Changing a nanobody's interface with ferredoxin

The target is ferredoxin: MAFIVTDNCIKCKYTDCVEVCPVDCFYEGPNFLVIDPDECIDCALCEPECPAEAIFSEDELPADQVQFVELNAELAGKWPNITEKKDPLPDAEEWDGKPDKLQYLEK

The starting nanobody, numbered sequentially along the chain: EVQLVESGGGLVQAGGSLRLFCAASGFTLSNYAVAWLRQAPGKRREWVALIDKGDILYYADSVKDRFTISRDNAKNTVSLQMNSLKPEDTAIYFCARYGPGKNKLWGQGTQVTVSS

Structure prediction before any mutation:
Amino acid sequence: MAFIVTDNCIKCKYTDCVEVCPVDCFYEGPNFLVIDPDECIDCALCEPECPAEAIFSEDELPADQVQFVELNAELAGKWPNITEKKDPLPDAEEWDGKPDKLQYLEK
Amino acid sequence: EVQLVESGGGLVQAGGSLRLFCAASGFTLSNYAVAWLRQAPGKRREWVALIDKGDILYYADSVKDRFTISRDNAKNTVSLQMNSLKPEDTAIYFCARYGPGKNKLWGQGTQVTVSS
């Protein structure tokens, strides 16, 4: 099992979670983060650190977020590794909490 | 060729101890986070312990206070000291290195069997 970055991270990209990952399994796109499920060790350190509350264990994933399981795996294969915290996107607070942001994902 | 090789597995009675070793060849292990994971028959693989690049130690709750992970840079190895072993610790134990940019590498595993 792995942890999964879900919808609320889109357009926010706070990156607090990146700093606590002991195996550096986060990958970044223009407005989203993903976790490589093959590298994730299931330690749960990142989950409480996400200000957008967008990170879930695969076992506890909300039903409307299940599409992110394969999306994290796919994008982790395409996007560059991120190992250090960065500033949130400029409009993160505006977008934080808005539903159905997958349509805005930039690949 | 780069590889990890586990050793030290075997059969031990409940309450006993074993020490597992993970030896690296072809690269310097101290540059990587290294984890021990295990897989029992019919179960998902679960992580057991990790030592990160800064030598911070992490343990799964099920092994905390019984297992100790350590690194020996002179020998290019990581070891797992397993004390107070229980039958539920029976599994194939794997070591894995982790690094930025898809740098994960697995060993082939070593069997640990704990009898009552």
């Amino acid at each position: 099992m792995a942890f999964i970055v879900t919808d609320n991270c889109i357009k926010c990209k706070y990156t607090d979670c990146v700093e606590v990952c002991p195996v550096d399994c986060f990958y970044e796109g223009p407005n989203f983060l993903v976790i490589d499920p093959d590298e994730c060790i299931d330690c749960a350190l990142c989950e409480p650190e996400c200000p957008a509350e967008a990170i879930f264990s695969e076992d506890e994933l909300p039903a409307d977020q299940v599409q992110f399981v394969e999306l994290n795996a796919e994008l982790a294969g395409k996007w560059p590794n991120i190992t250090e915290k960065k500033d949130p996107l400029p409009d993160a607070e505006e977008w934080d909490g808005k539903p159905d942001k997958l349509q805005y994902l930039e690949k | 060729e780069v590889q990890l090789v586990e050793s030290g597995g075997g059969l031990v009675q409940a309450g006993g101890s074993l020490r597992l070793f993970c030896a690296a060849s072809g690269f310097t292990l101290s540059n990587y986070a290294v984890a021990w994971l295990r897989q029992a028959p019919g179960k998902r693989r679960e992580w057991v312990a990790l030592i990160d690049k800064g030598d911070i130690l992490y343990y799964a709750d099920s092994v905390k206070d019984r297992f100790t992970i350590s690194r020996d840079n002179a020998k290019n190895t990581v070891s797992l000291q397993m004390n107070s072993l229980k039958p539920e610790d029976t599994a194939i134990y794997f070591c894995a290195r982790y690094g930025p940019g898809k740098n994960k590498l697995w060993g082939q595993g070593t069997q640990v069997t704990v009898s009552s």

All structures and binding outcomes here are computational predictions, not measurements.

1. L50M+K53Q was predicted to weaken binding relative to the starting nanobody, the first reference. In CDR2, L50 had packed against the target's P22 and I41, while K53 only grazed its D24. The mutant could not be placed reliably on the target, and the effects of the two changes could not be separated.

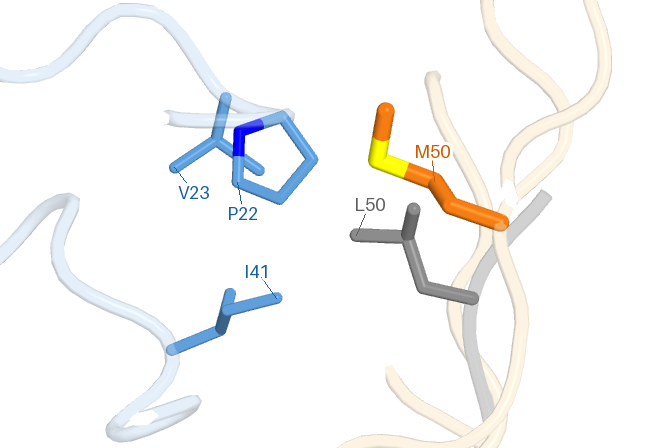
L50M beside target P22, V23 and I41, with the old side chain gray, the new one orange and target residues blue. Throughout, dashed lines are the polar contacts of just the one model drawn; the discussion ignores those that don't recur across predictions.

2. Y98H decreased predicted affinity. This CDR3 tyrosine had rested against the target's V23, E39 and I41. The mutant had no dependable pose, but the smaller, more polar histidine ring may have covered that partly hydrophobic patch less well.

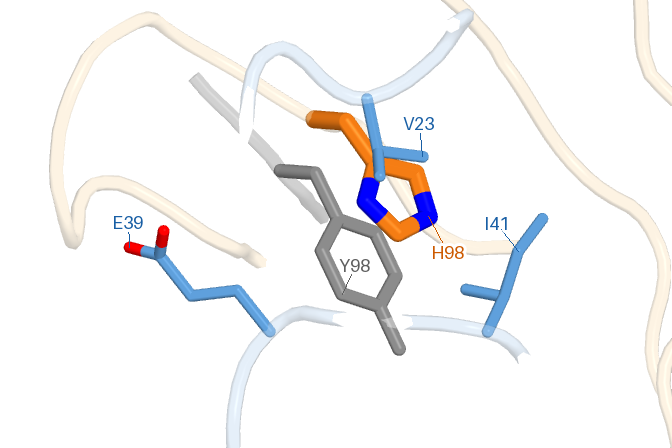
Y98H with target V23, E39 and I41.

3. The calculation disfavored Y58W+G101Y. Y58 in CDR2 had packed against the target's P22 and L45, and the backbone of G101 in CDR3 had hydrogen-bonded to its N81. Both changes added bulk, so either might have crowded the interface, although the pose was too uncertain to tell.

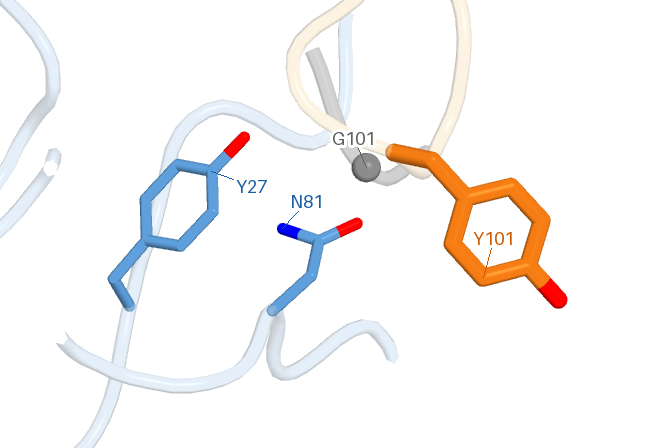
G101Y overlaid on the reference pose, with target Y27 and N81.

4. Predicted affinity fell with Y98R+K102I. In CDR3, K102 had formed a salt bridge with the target's D36, packed on Y27 and made hydrogen bonds involving backbone atoms with Y27, E39 and A76. Isoleucine could not supply that salt bridge, and arginine removed the aromatic ring at 98. No trustworthy pose emerged, and either change could have been responsible.

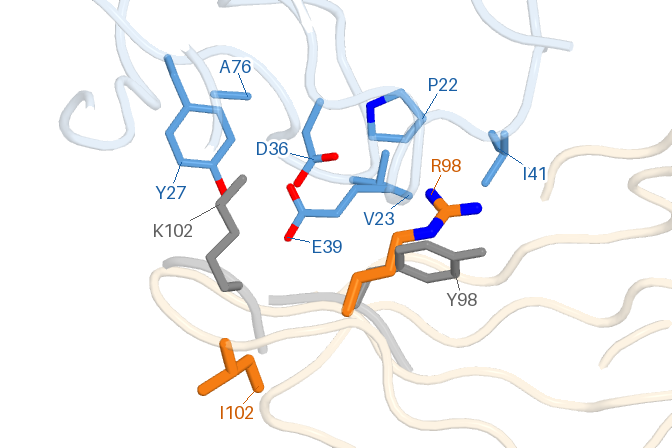
Y98R+K102I overlaid on the reference pose, with target residues including V23, Y27, D36, E39 and I41.

5. K102H was predicted to strengthen binding and became the reference. Histidine kept the lysine's links to the target's Y27, E39 and A76. It exchanged the D36 salt bridge for a hydrogen bond and packing, and added hydrogen bonds to Y27 and E39, while the binder's L50 lost contact with target I41. A compact ring able to donate and accept hydrogen bonds apparently suited this site better than a flexible, charged chain.

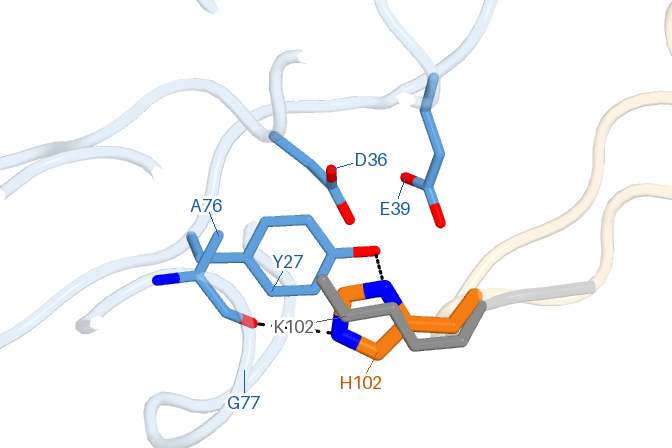
K102H with target Y27, D36, E39, A76 and G77.

6. H102I sharply decreased predicted affinity, leaving no reliable pose. Isoleucine's side chain could make none of the hydrogen bonds that histidine had formed with the target's Y27, D36 and E39. Hydrophobic bulk seemed a poor substitute in these polar surroundings.

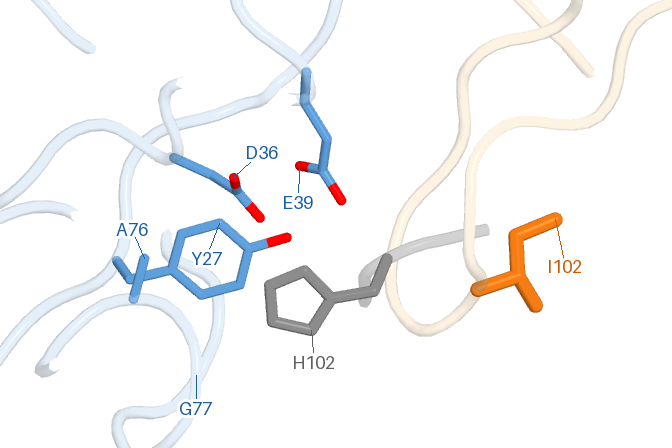
H102I overlaid on the reference pose, with target Y27, D36, E39, A76 and G77.

7. L50F was strongly disfavored by the calculation. The reference's leucine packed against the target's P22, whereas the mutant could not be positioned with confidence. Both side chains are hydrophobic, so the size or shape of the ring was the likelier problem.

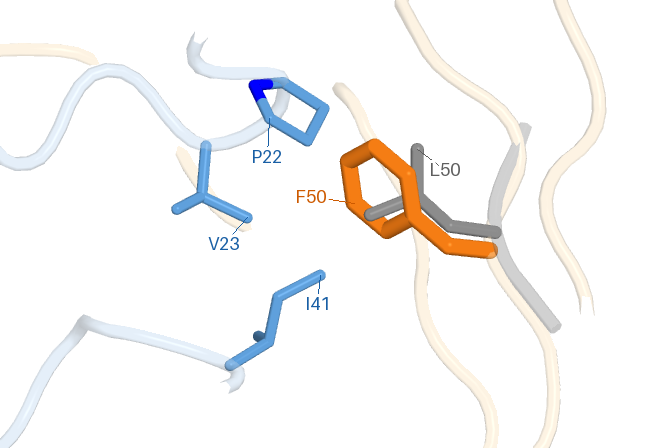
L50F with target P22, V23 and I41.

8. G101P+K104T greatly increased predicted affinity, and both CDR3 changes joined K102H in the reference. P101 packed against the target's Y27, replacing the glycine's backbone hydrogen bond to N81. T104 only brushed target E39, where lysine had hydrogen-bonded to the backbone of D38. The binder's P100 gained packing on target D24, while H102 lost its packing on D36 and a hydrogen bond to E39. Proline may have stiffened the loop in a useful shape, but this mutant alone could not assign the credit.

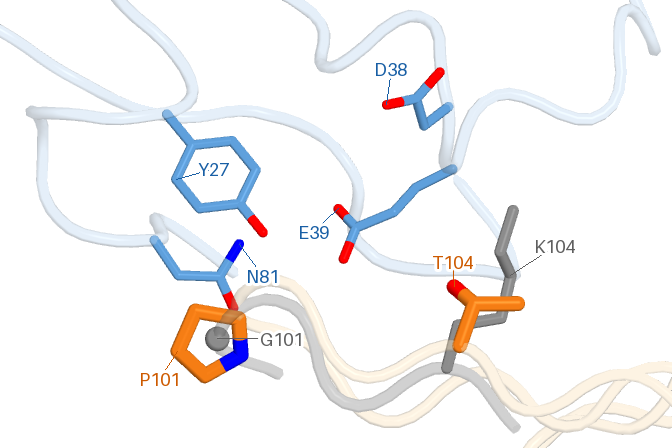
G101P+K104T with target Y27, D38, E39 and N81.

9. P100K was predicted to weaken binding greatly. Like the proline it replaced in CDR3, lysine packed on the target's D24. It also added packing and a salt bridge with E39, and hydrogen bonds to the backbone of V23 and D24. However, the binder's P101 lost its contact with target Y27. The new polar contacts perhaps mattered less than the loop shape that proline had supported.

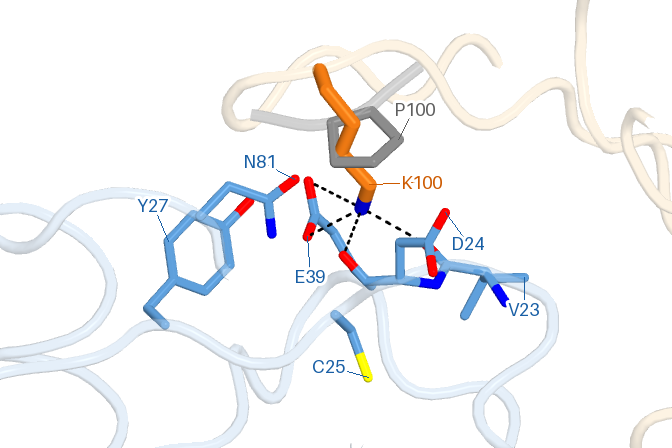
P100K with target V23, D24, C25, Y27, E39 and N81.

10. Predicted affinity dropped steeply with N103H. Both asparagine and histidine at this CDR3 position made only marginal contact with the target's E39, so direct contacts did not explain the result. The binder's P101 again lost its packing on target Y27, suggesting an indirect effect on the loop.

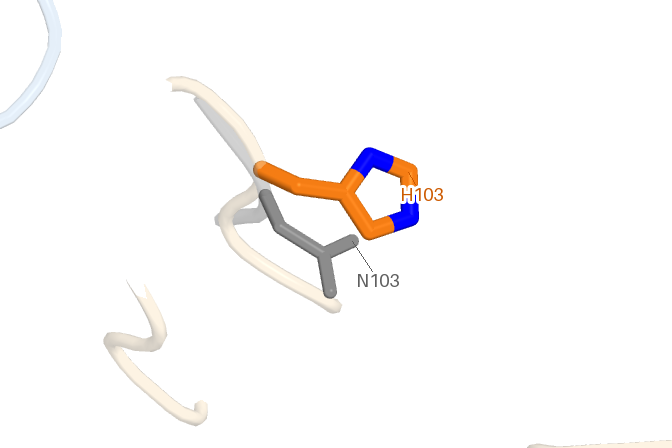
N103H, with no target residue close enough to be drawn.

11. The calculation strongly disfavored D52W+H102Q and gave no dependable pose. D52 in CDR2 had lain at the edge of the target's P22, where tryptophan may have been too large. Glutamine could still form hydrogen bonds, but lacked the histidine ring that had packed on target Y27. Neither change could be singled out.

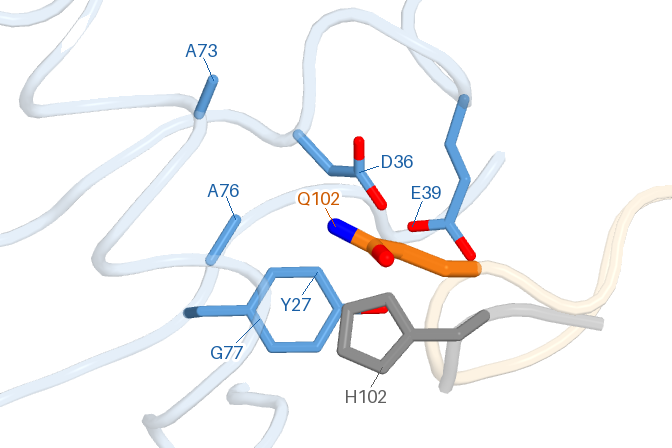
H102Q overlaid on the reference pose, with target residues including Y27, D36, E39 and A76.

12. P101G, which restored the original glycine while keeping T104, greatly decreased predicted affinity. The backbone hydrogen bond to the target's N81 returned, as did the lost contacts of the binder's H102 with D36 and E39. In exchange, packing disappeared between position 101 and target Y27, and between P100 and target D24. This reversal isolated P101 as an important contributor, probably through both packing and rigidity.

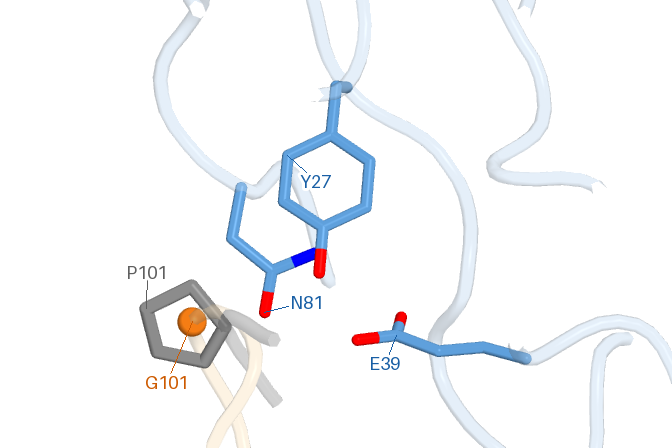
P101G with target Y27, E39 and N81.

13. Y58D was predicted to weaken binding substantially. Tyrosine had packed against the target's P22 and L45, but aspartate barely reached L45. A short, charged side chain was probably a poor match for this nonpolar patch, particularly on an acidic target.

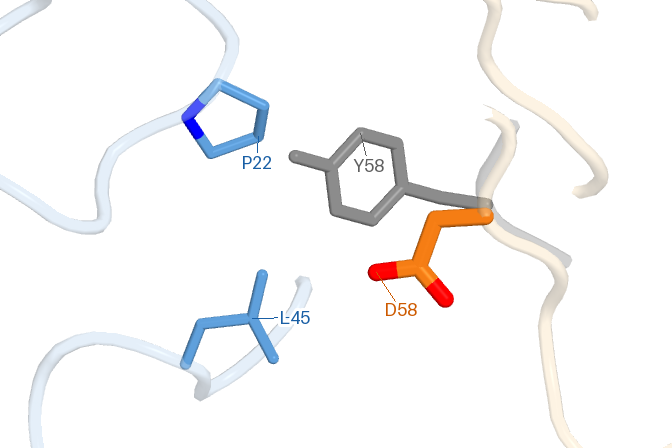
Y58D with target P22 and L45.

14. A33S+Y58E brought a large decrease in predicted affinity. In CDR1, alanine had only skimmed the target's P22 and V23, and serine gained a hydrogen bond to the P22 backbone. Glutamate at 58, like aspartate, gave up the tyrosine's packing and hardly contacted target L45. That loss was a plausible cause, although A33S was not tested alone.

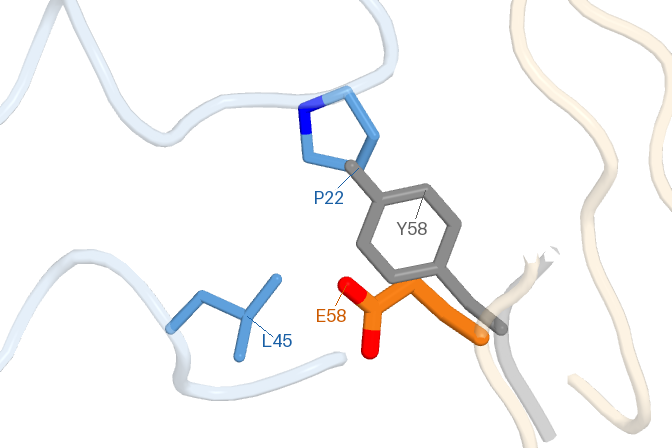
Y58E with target P22 and L45.

15. Y98L was heavily disfavored by the calculation, and its pose was unreliable. Leucine offered hydrophobicity but lacked the reach, flat ring and hydroxyl of the tyrosine that had covered the target's V23, E39 and I41. Together with the histidine and arginine mutants, this suggested that tyrosine's particular shape mattered.

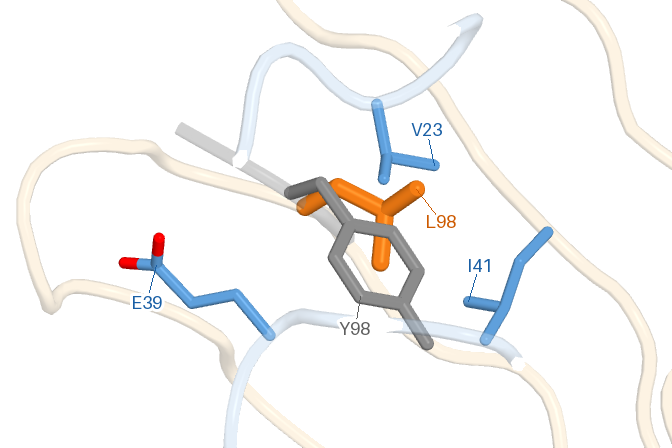
Y98L with target V23, E39 and I41.

16. L50V increased predicted affinity and was carried into the reference. Valine kept the leucine's packing on the target's P22, and the binder's nearby D52 now packed there too. A shorter side chain may have let CDR2 settle closer, consistent with the unfavorable predictions for phenylalanine and for the methionine-containing mutant.

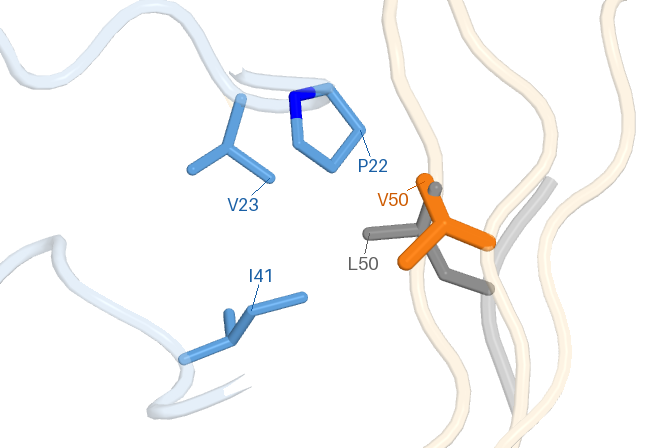
L50V with target P22, V23 and I41.

17. P100V+P101I was predicted to weaken binding severely. In the reference, P100 packed against the target's D24 and N81, and P101 against Y27. The replacements were nonpolar but lacked proline's backbone constraint, and no reliable pose was found. A loss of loop shape would fit the earlier changes at both positions, though the individual effects here were unresolved.

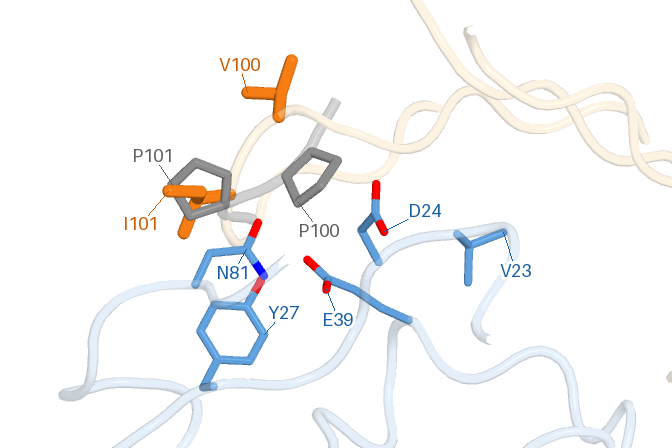
P100V+P101I with target V23, D24, Y27, E39 and N81.

The best design overall was mutant 16, carrying L50V+G101P+K102H+K104T. It had a confidently modelled interface and far higher predicted affinity than the starting nanobody.

Its sequence was: EVQLVESGGGLVQAGGSLRLFCAASGFTLSNYAVAWLRQAPGKRREWVAVIDKGDILYYADSVKDRFTISRDNAKNTVSLQMNSLKPEDTAIYFCARYGPPHNTLWGQGTQVTVSS

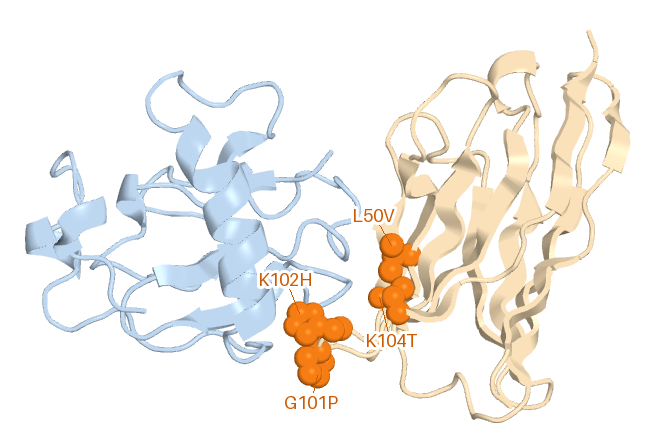
The whole final complex, with the target pale blue, the binder pale orange and side chains that differ from the start as orange spheres.

Against ferredoxin, the predictions favored well-fitted packing on the nonpolar surface. A small hydrophobic valine at binder position 50 lay with D52 against the target's P22. Tyrosines were preferred at 58, over target P22 and L45, and at 98, over V23, E39 and I41. The binder's framework W47, never varied, covered target I41 and C43, and its K53 formed a salt bridge with D24 in the final model.

In CDR3, the predictions favored prolines at 100 and 101, resting on the target's D24, N81 and Y27. They also favored a polar ring at 102, where histidine packed on target Y27 and A76 and hydrogen-bonded to Y27, D36, E39 and A76. Asparagine was preferred to histidine at 103 despite little direct contact, while the separate value of T104 remained unknown.

The calculations argued against a bulky ring at 50, an acidic residue at 58, a purely hydrophobic side chain at 102, and replacing Y98 or either proline. Extra hydrogen bonds or salt bridges did not make up for disturbed packing in these predictions.